The target is the chemotaxis protein CheY, or a CheY-like receiver (REC) domain, from Pseudomonadota.

Target sequence: MASPAKALNGLRILVVEDNFLAAEVIRVVLEDNGYTVVGPVGRVDDGVRLAEAEALDGAVLDVNLNGDRCFPIAETLRGRGVPFMFLTGYDSSSIPAELRDTQRLGKPILEQQLIDAIGDLLAG

Starting nanobody, numbered sequentially along the chain: QVQLQESGGGLVMTGGSLRLSCAVSGRTTKFLISAWFRQAPGKEREFVSGMILNGRRTYSADSVKDRFTISRDKTKNTVYLQMNSLKPEDTAVYYCAATTAIYSNTIDDPELYDYWGQGTQVTVSS

Predicted starting complex, target first:
Amino acid sequence: MASPAKALNGLRILVVEDNFLAAEVIRVVLEDNGYTVVGPVGRVDDGVRLAEAEALDGAVLDVNLNGDRCFPIAETLRGRGVPFMFLTGYDSSSIPAELRDTQRLGKPILEQQLIDAIGDLLAG
Amino acid sequence: QVQLQESGGGLVMTGGSLRLSCAVSGRTTKFLISAWFRQAPGKEREFVSGMILNGRRTYSADSVKDRFTISRDKTKNTVYLQMNSLKPEDTAVYYCAATTAIYSNTIDDPELYDYWGQGTQVTVSS
């Protein structure tokens, strides 16, 4: 049974970001580059729910979600073998040791940096 | 060097319409967000309207929401602000602004924008 999805490459990317503008820009950038966006959502519990329930090829996770950390979402994705990357405004010292190797981009993020990072994430 | 230049300002009667243009020149430029701000005499610069990329998502201040429309002509590399049902309180210098990066700011925060035009005057008379 074939999916009728019409996105250019059809790969499904979870986006978790609590800043409304950042979330919308990320969505538009990914959609313009042929990805299907799951979310965006801004809360850890919504992110975990989607990370558990959805078919995903990758994820973009803002580390700081209105004072909460995205790490429960990351752990769910890791348990499912879904690659993910962090968006951060801080260095890696706040990231748990088991997640320290996770690909990351520091804000502010140029459009091409996001596209390249997602491409690298999905190729590995 | 990227440069933004507004045009289309002028004097208009209450209830009238005006379309502002923001021409973008310089090297290859792909803005993630384009916006219009305005500044009336003695007041702080305030957000009017903004859009993500080629206008897939647009945002407007409540005071202009049903009257002003931001858009873009990709072939001319120009951003527009269509202003309808103009009121005297719309009198201001209007600035176009843009950014190429994703920040944690809100769309109405002037510090989000790296590029600014020099402004065009809009005067709405009774």

All structures and binding effects described here are computed predictions, not measurements.

The first step, I33V+Y59L+T100S, was strongly disfavored by the calculation. In the starting design, Ile33 in CDR1 lay against target Leu21 and Val25, Tyr59 in CDR2 against target Phe20, and Thr100 in CDR3 at the fringe of the site. The variant had no reliable pose, so the loss could not be traced to one mutation.

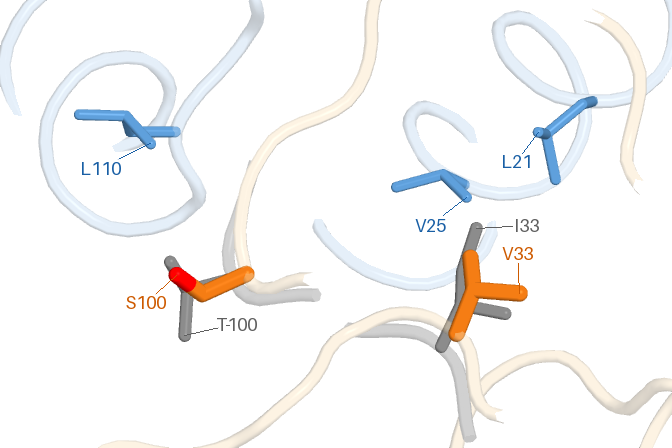
I33V and T100S with target Leu21, Val25 and Leu110, showing old side chains in gray, new ones in orange and target residues in blue. Here and below, any dashes link polar atoms that lie close in one sampled model; only those that persist from model to model count as bonds in the text.

I52K+L53F+N105R also underperformed badly in silico. Ile52 had nestled among target Leu21, Glu24, Val25 and Val28, with Leu53 beside it on Val28, while Asn105 in CDR3 only grazed the target. Placing a charge in that largely nonpolar patch may have been costly, but no dependable complex emerged to show it.

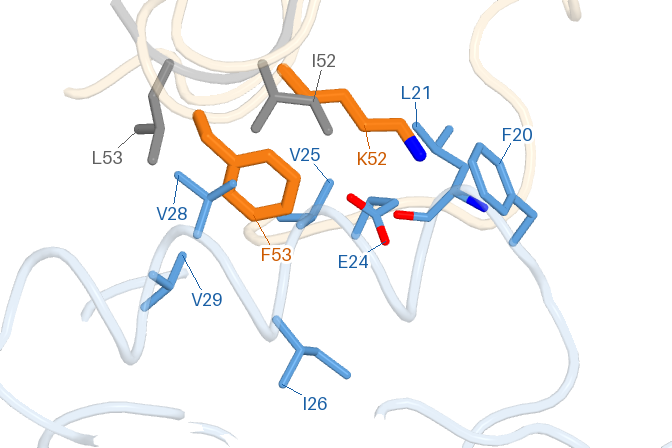
I52K and L53F, laid onto the earlier design's pose, with target Phe20, Leu21 and Glu24 among the surrounding residues.

Y59D alone was computed to be unfavorable. Aspartate made no lasting contact where the ring had met target Phe20. The binder's Arg57 now leaned on Phe20 and lost its salt bridge with target Glu24, so the cost may have come partly through this neighbor.

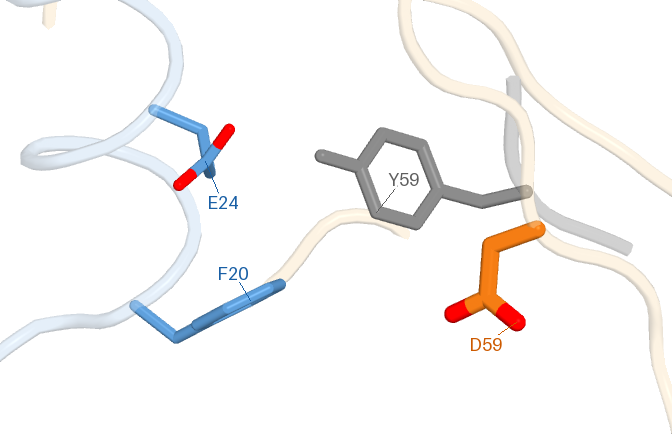
Y59D with target Phe20 and Glu24.

The calculation heavily disfavored L32F+R56I+I102R, which could not be placed with confidence. Leu32 had contacted target Val25 and Glu111, and Arg56 had formed salt bridges with target Glu31 and Asp32. Ile102 had rested on target Ala22, Val25 and Ile109, sharing a backbone hydrogen bond with the last. Any of the three mutations could have been responsible.

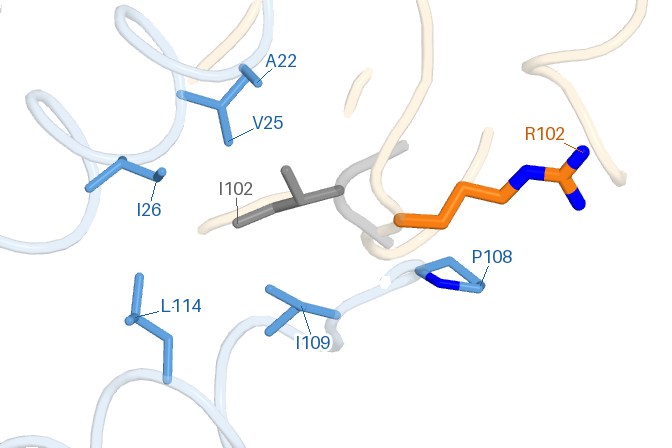
I102R, laid onto the earlier design's pose, with target Ala22, Val25 and Ile109 among its neighbors.

The next step, I52L, underperformed in silico. Of isoleucine's four target partners, leucine kept only Glu24, and a new contact between binder Arg56 and target Val28 did not compensate. Since the two side chains are isomers, this site appeared to depend on shape as well as hydrophobicity.

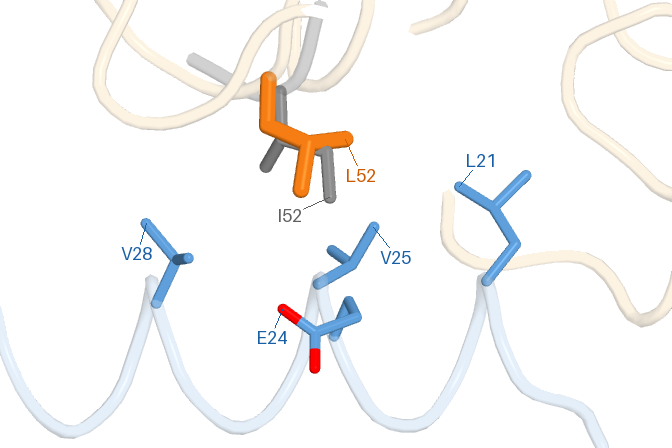
I52L with target Leu21, Glu24, Val25 and Val28.

L32F+R56N+L112M was computed to be highly unfavorable and gave no trustworthy pose. Leu112 in CDR3 had only brushed target Leu21. Like the earlier variant containing L32F, this one both enlarged residue 32 and removed the charge of Arg56, leaving crowding and lost salt bridges as inseparable explanations.

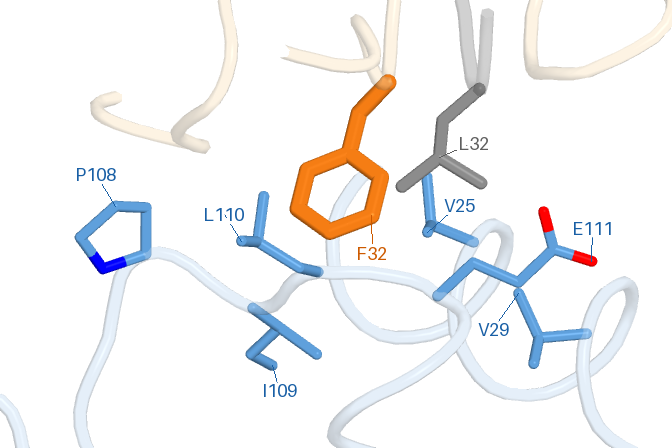
L32F with target Val25, Val29 and residues Pro108 through Glu111.

With Y59K+Y103N+I107W, the calculation showed no clear preference, and the starting design remained the current lead. Lys59 and Asn103 let go of target Phe20 and Pro108, while Trp107 in CDR3 stayed on target Leu21. Binder Ile102 lost its backbone hydrogen bond but reached Leu21, and binder Leu53 and Asn105 gained contacts with target Glu111 and Asn19. Gains and losses may have canceled.

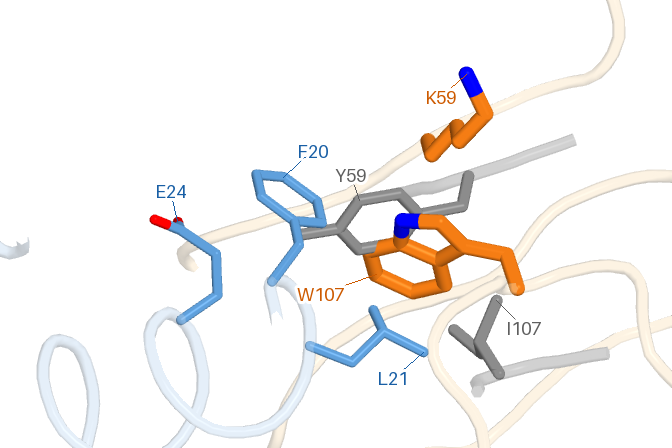
I107W and Y59K with target Phe20, Leu21 and Glu24.

N105R, now on its own, was favored by the calculation and became the current lead. Asparagine had only skimmed target Asn19 and Leu21, whereas Arg105 took over a backbone hydrogen bond to Asn19 from binder Ser104. No salt bridge appeared, so the benefit may have reflected a better-seated loop. Its earlier appearance in a poorly performing triple had hidden this effect.

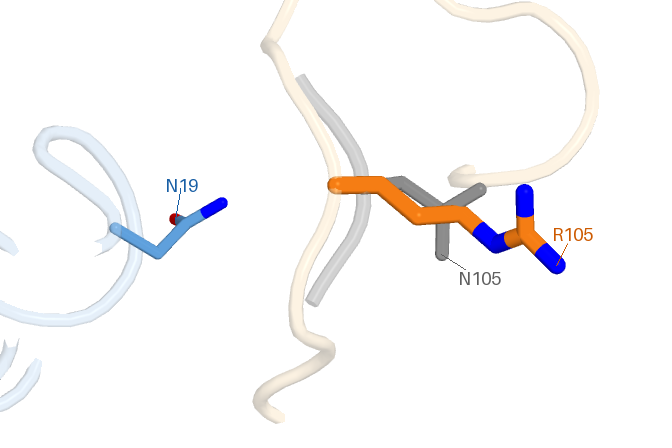
N105R with target Asn19.

I107T fell far behind the current lead in silico. Isoleucine had covered part of target Leu21, and with the smaller, more polar threonine the pose became uncertain. As tryptophan had been accommodated here, a loss of bulk was a plausible cause.

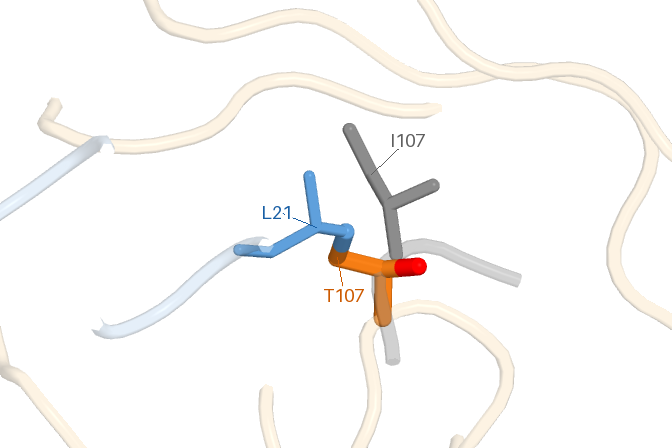
I107T with target Leu21.

S104D was computed to be favorable and was carried forward. This CDR3 serine had hydrogen-bonded to target Lys107; aspartate both packed against the lysine and formed a salt bridge with it. The new charge also sat near target Glu17 and Asp62, but the attraction apparently outweighed that repulsion.

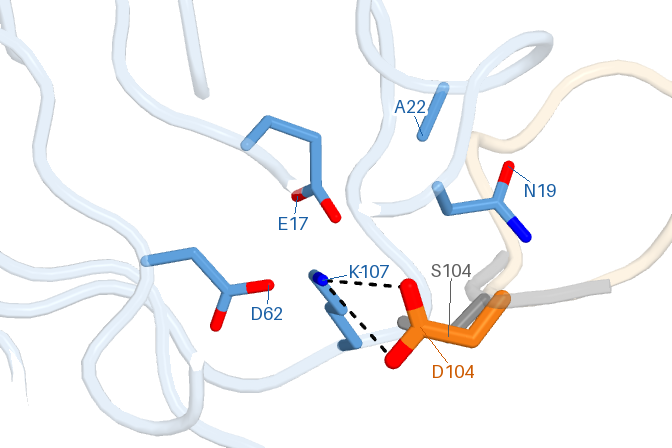
S104D with target Lys107, Glu17, Asp62, Asn19 and Ala22.

L53K outperformed the current lead in silico and joined N105R and S104D. Lysine preserved leucine's contact with target Val28 and added salt bridges to target Asp32 and Glu111. It probably suited this position because its hydrocarbon stem could cover a nonpolar surface while its charged tip reached the acids beyond.

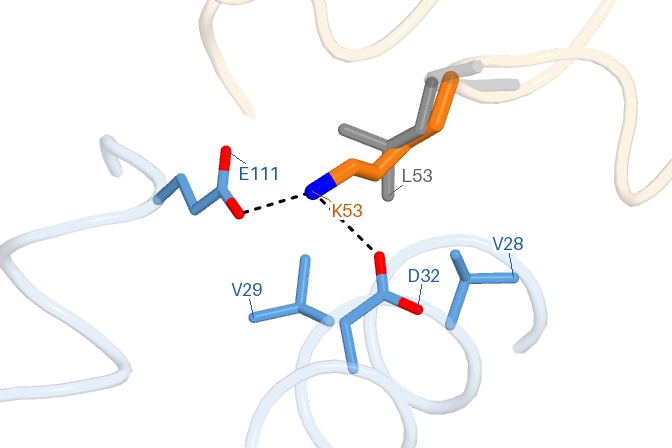
L53K with target Val28, Val29, Asp32 and Glu111.

Taken alone, I33V was computed to be roughly neutral and was not kept. Valine, one methylene shorter, made only glancing contact with target Leu21 and Val25. Close packing here seemed dispensable, at least in this lead, which made I33V a less likely sole cause of the loss in the first step.

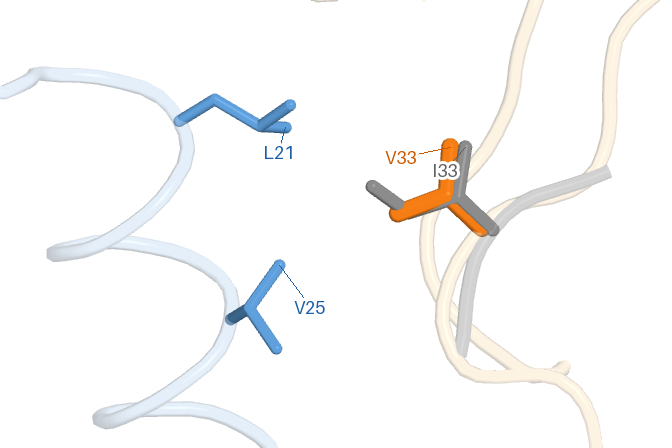
I33V with target Leu21 and Val25.

The calculation neither favored nor disfavored I107R, so isoleucine stayed. Arginine hardly touched target Leu21, and binder Leu112 also lost the hold it had by then gained on that residue. These contacts did not explain why arginine was tolerated when threonine was not, although side-chain size or the intervening mutations might have mattered.

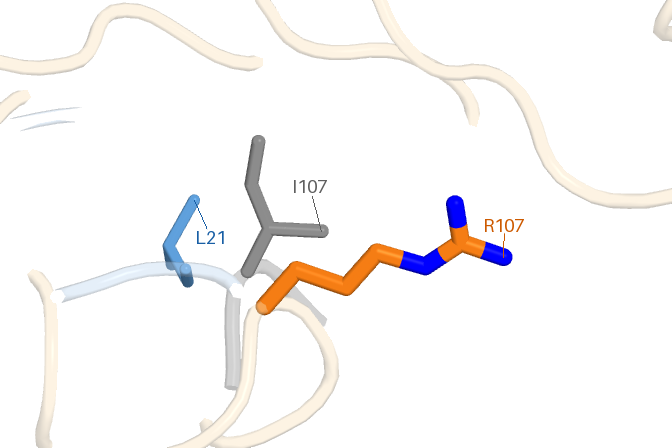
I107R with target Leu21.

Y59F+T100G+T106F performed on a par with the current lead in silico and was set aside. Phe59 kept the contact with target Phe20 and added Leu21, suggesting that the tyrosine hydroxyl was not essential. Gly100 and Phe106 in CDR3 remained peripheral, like the threonines they replaced, and binder Leu112 slipped off Leu21.

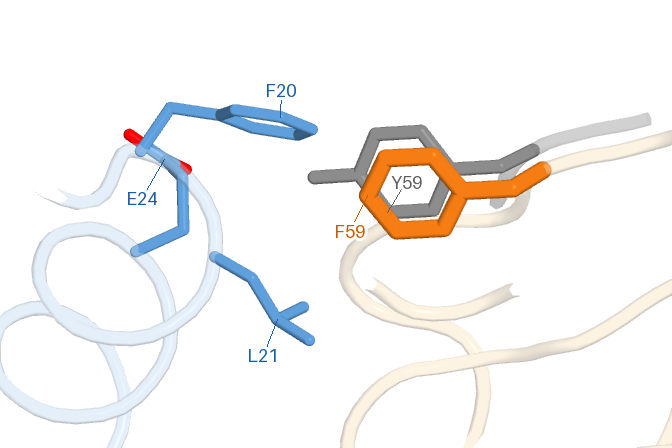
Y59F with target Phe20, Leu21 and Glu24.

The combination T100A+Y103R+P110L was favored by the calculation, and all three mutations entered the current lead. Ala100 stayed at the fringe, Arg103 lay on target Pro108 as tyrosine had, and the binder's residue 110 in CDR3 made no sustained contact before or after. Binder Ile102, however, newly reached target Ile26. The loop may have settled more snugly, though no single mutation could be credited.

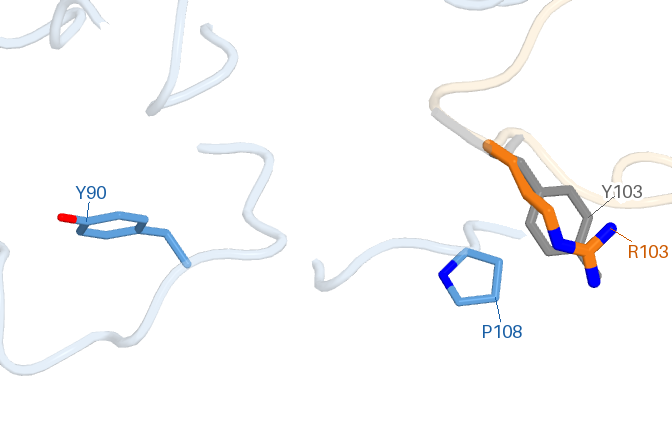
Y103R with target Tyr90 and Pro108.

T106L made no appreciable difference in silico and was not retained. Threonine had grazed target Leu21, and leucine only grazed Leu21 and Asn19, while binder Leu112 again lost its packing. As with phenylalanine, extra hydrophobic bulk here created no substantial contact.

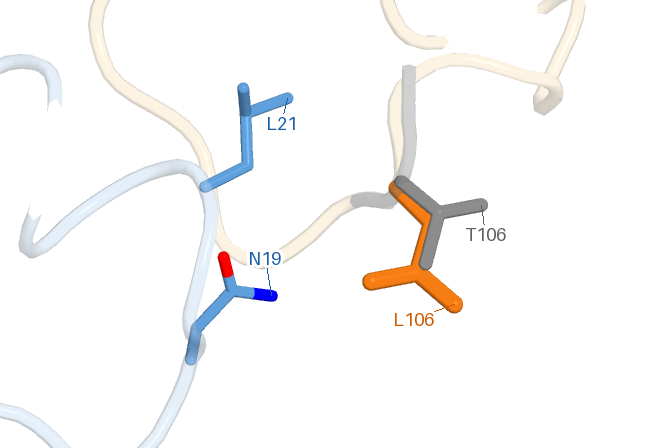
T106L with target Asn19 and Leu21.

The best design overall carried L53K+T100A+Y103R+S104D+N105R+P110L. It far outperformed the starting nanobody in silico, and its interface was predicted with confidence.

Final sequence: QVQLQESGGGLVMTGGSLRLSCAVSGRTTKFLISAWFRQAPGKEREFVSGMIKNGRRTYSADSVKDRFTISRDKTKNTVYLQMNSLKPEDTAVYYCAATAAIRDRTIDDLELYDYWGQGTQVTVSS

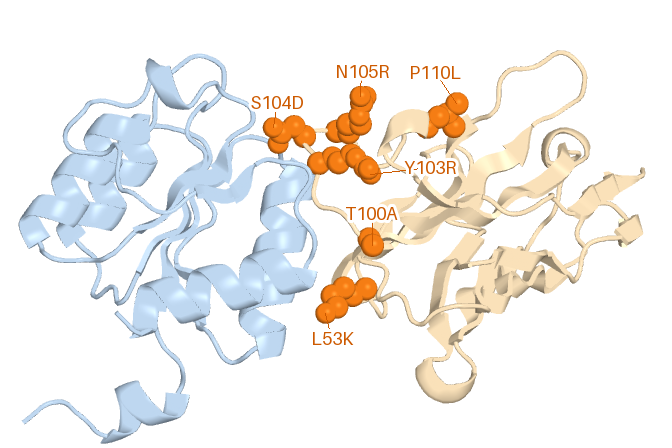
The final complex, with the target in pale blue, the binder in pale orange and side chains that differ from the start as orange spheres.

For this target, the predictions favor a nonpolar core bordered by matched charges. Binder Ile52 and Ile102, supported by Leu32 and Ile33, cover the helical surface around target Leu21, Val25 and Val28, with Ile102 also pairing with the backbone of target Ile109. Around them, the models favor lysine at binder position 53 for target Asp32 and Glu111, aspartate at 104 for target Lys107, and arginine at 105 beside target Asn19. They retain Arg56 and Arg57 opposite target Glu31, Asp32 and Glu24, and accept tyrosine or phenylalanine at 59 against target Phe20. Ala100, Arg103 and the binder's Leu110 are supported only as a group.

The calculations argue against leucine at binder position 52, aspartate at 59 and threonine at 107, where larger side chains were tolerated. They also counsel caution about enlarging Leu32, removing the charge of Arg56 or putting a charge at 52 or 102, although those changes were tested only in combinations. Added hydrophobic bulk at the peripheral position 106 offers no predicted gain in binding.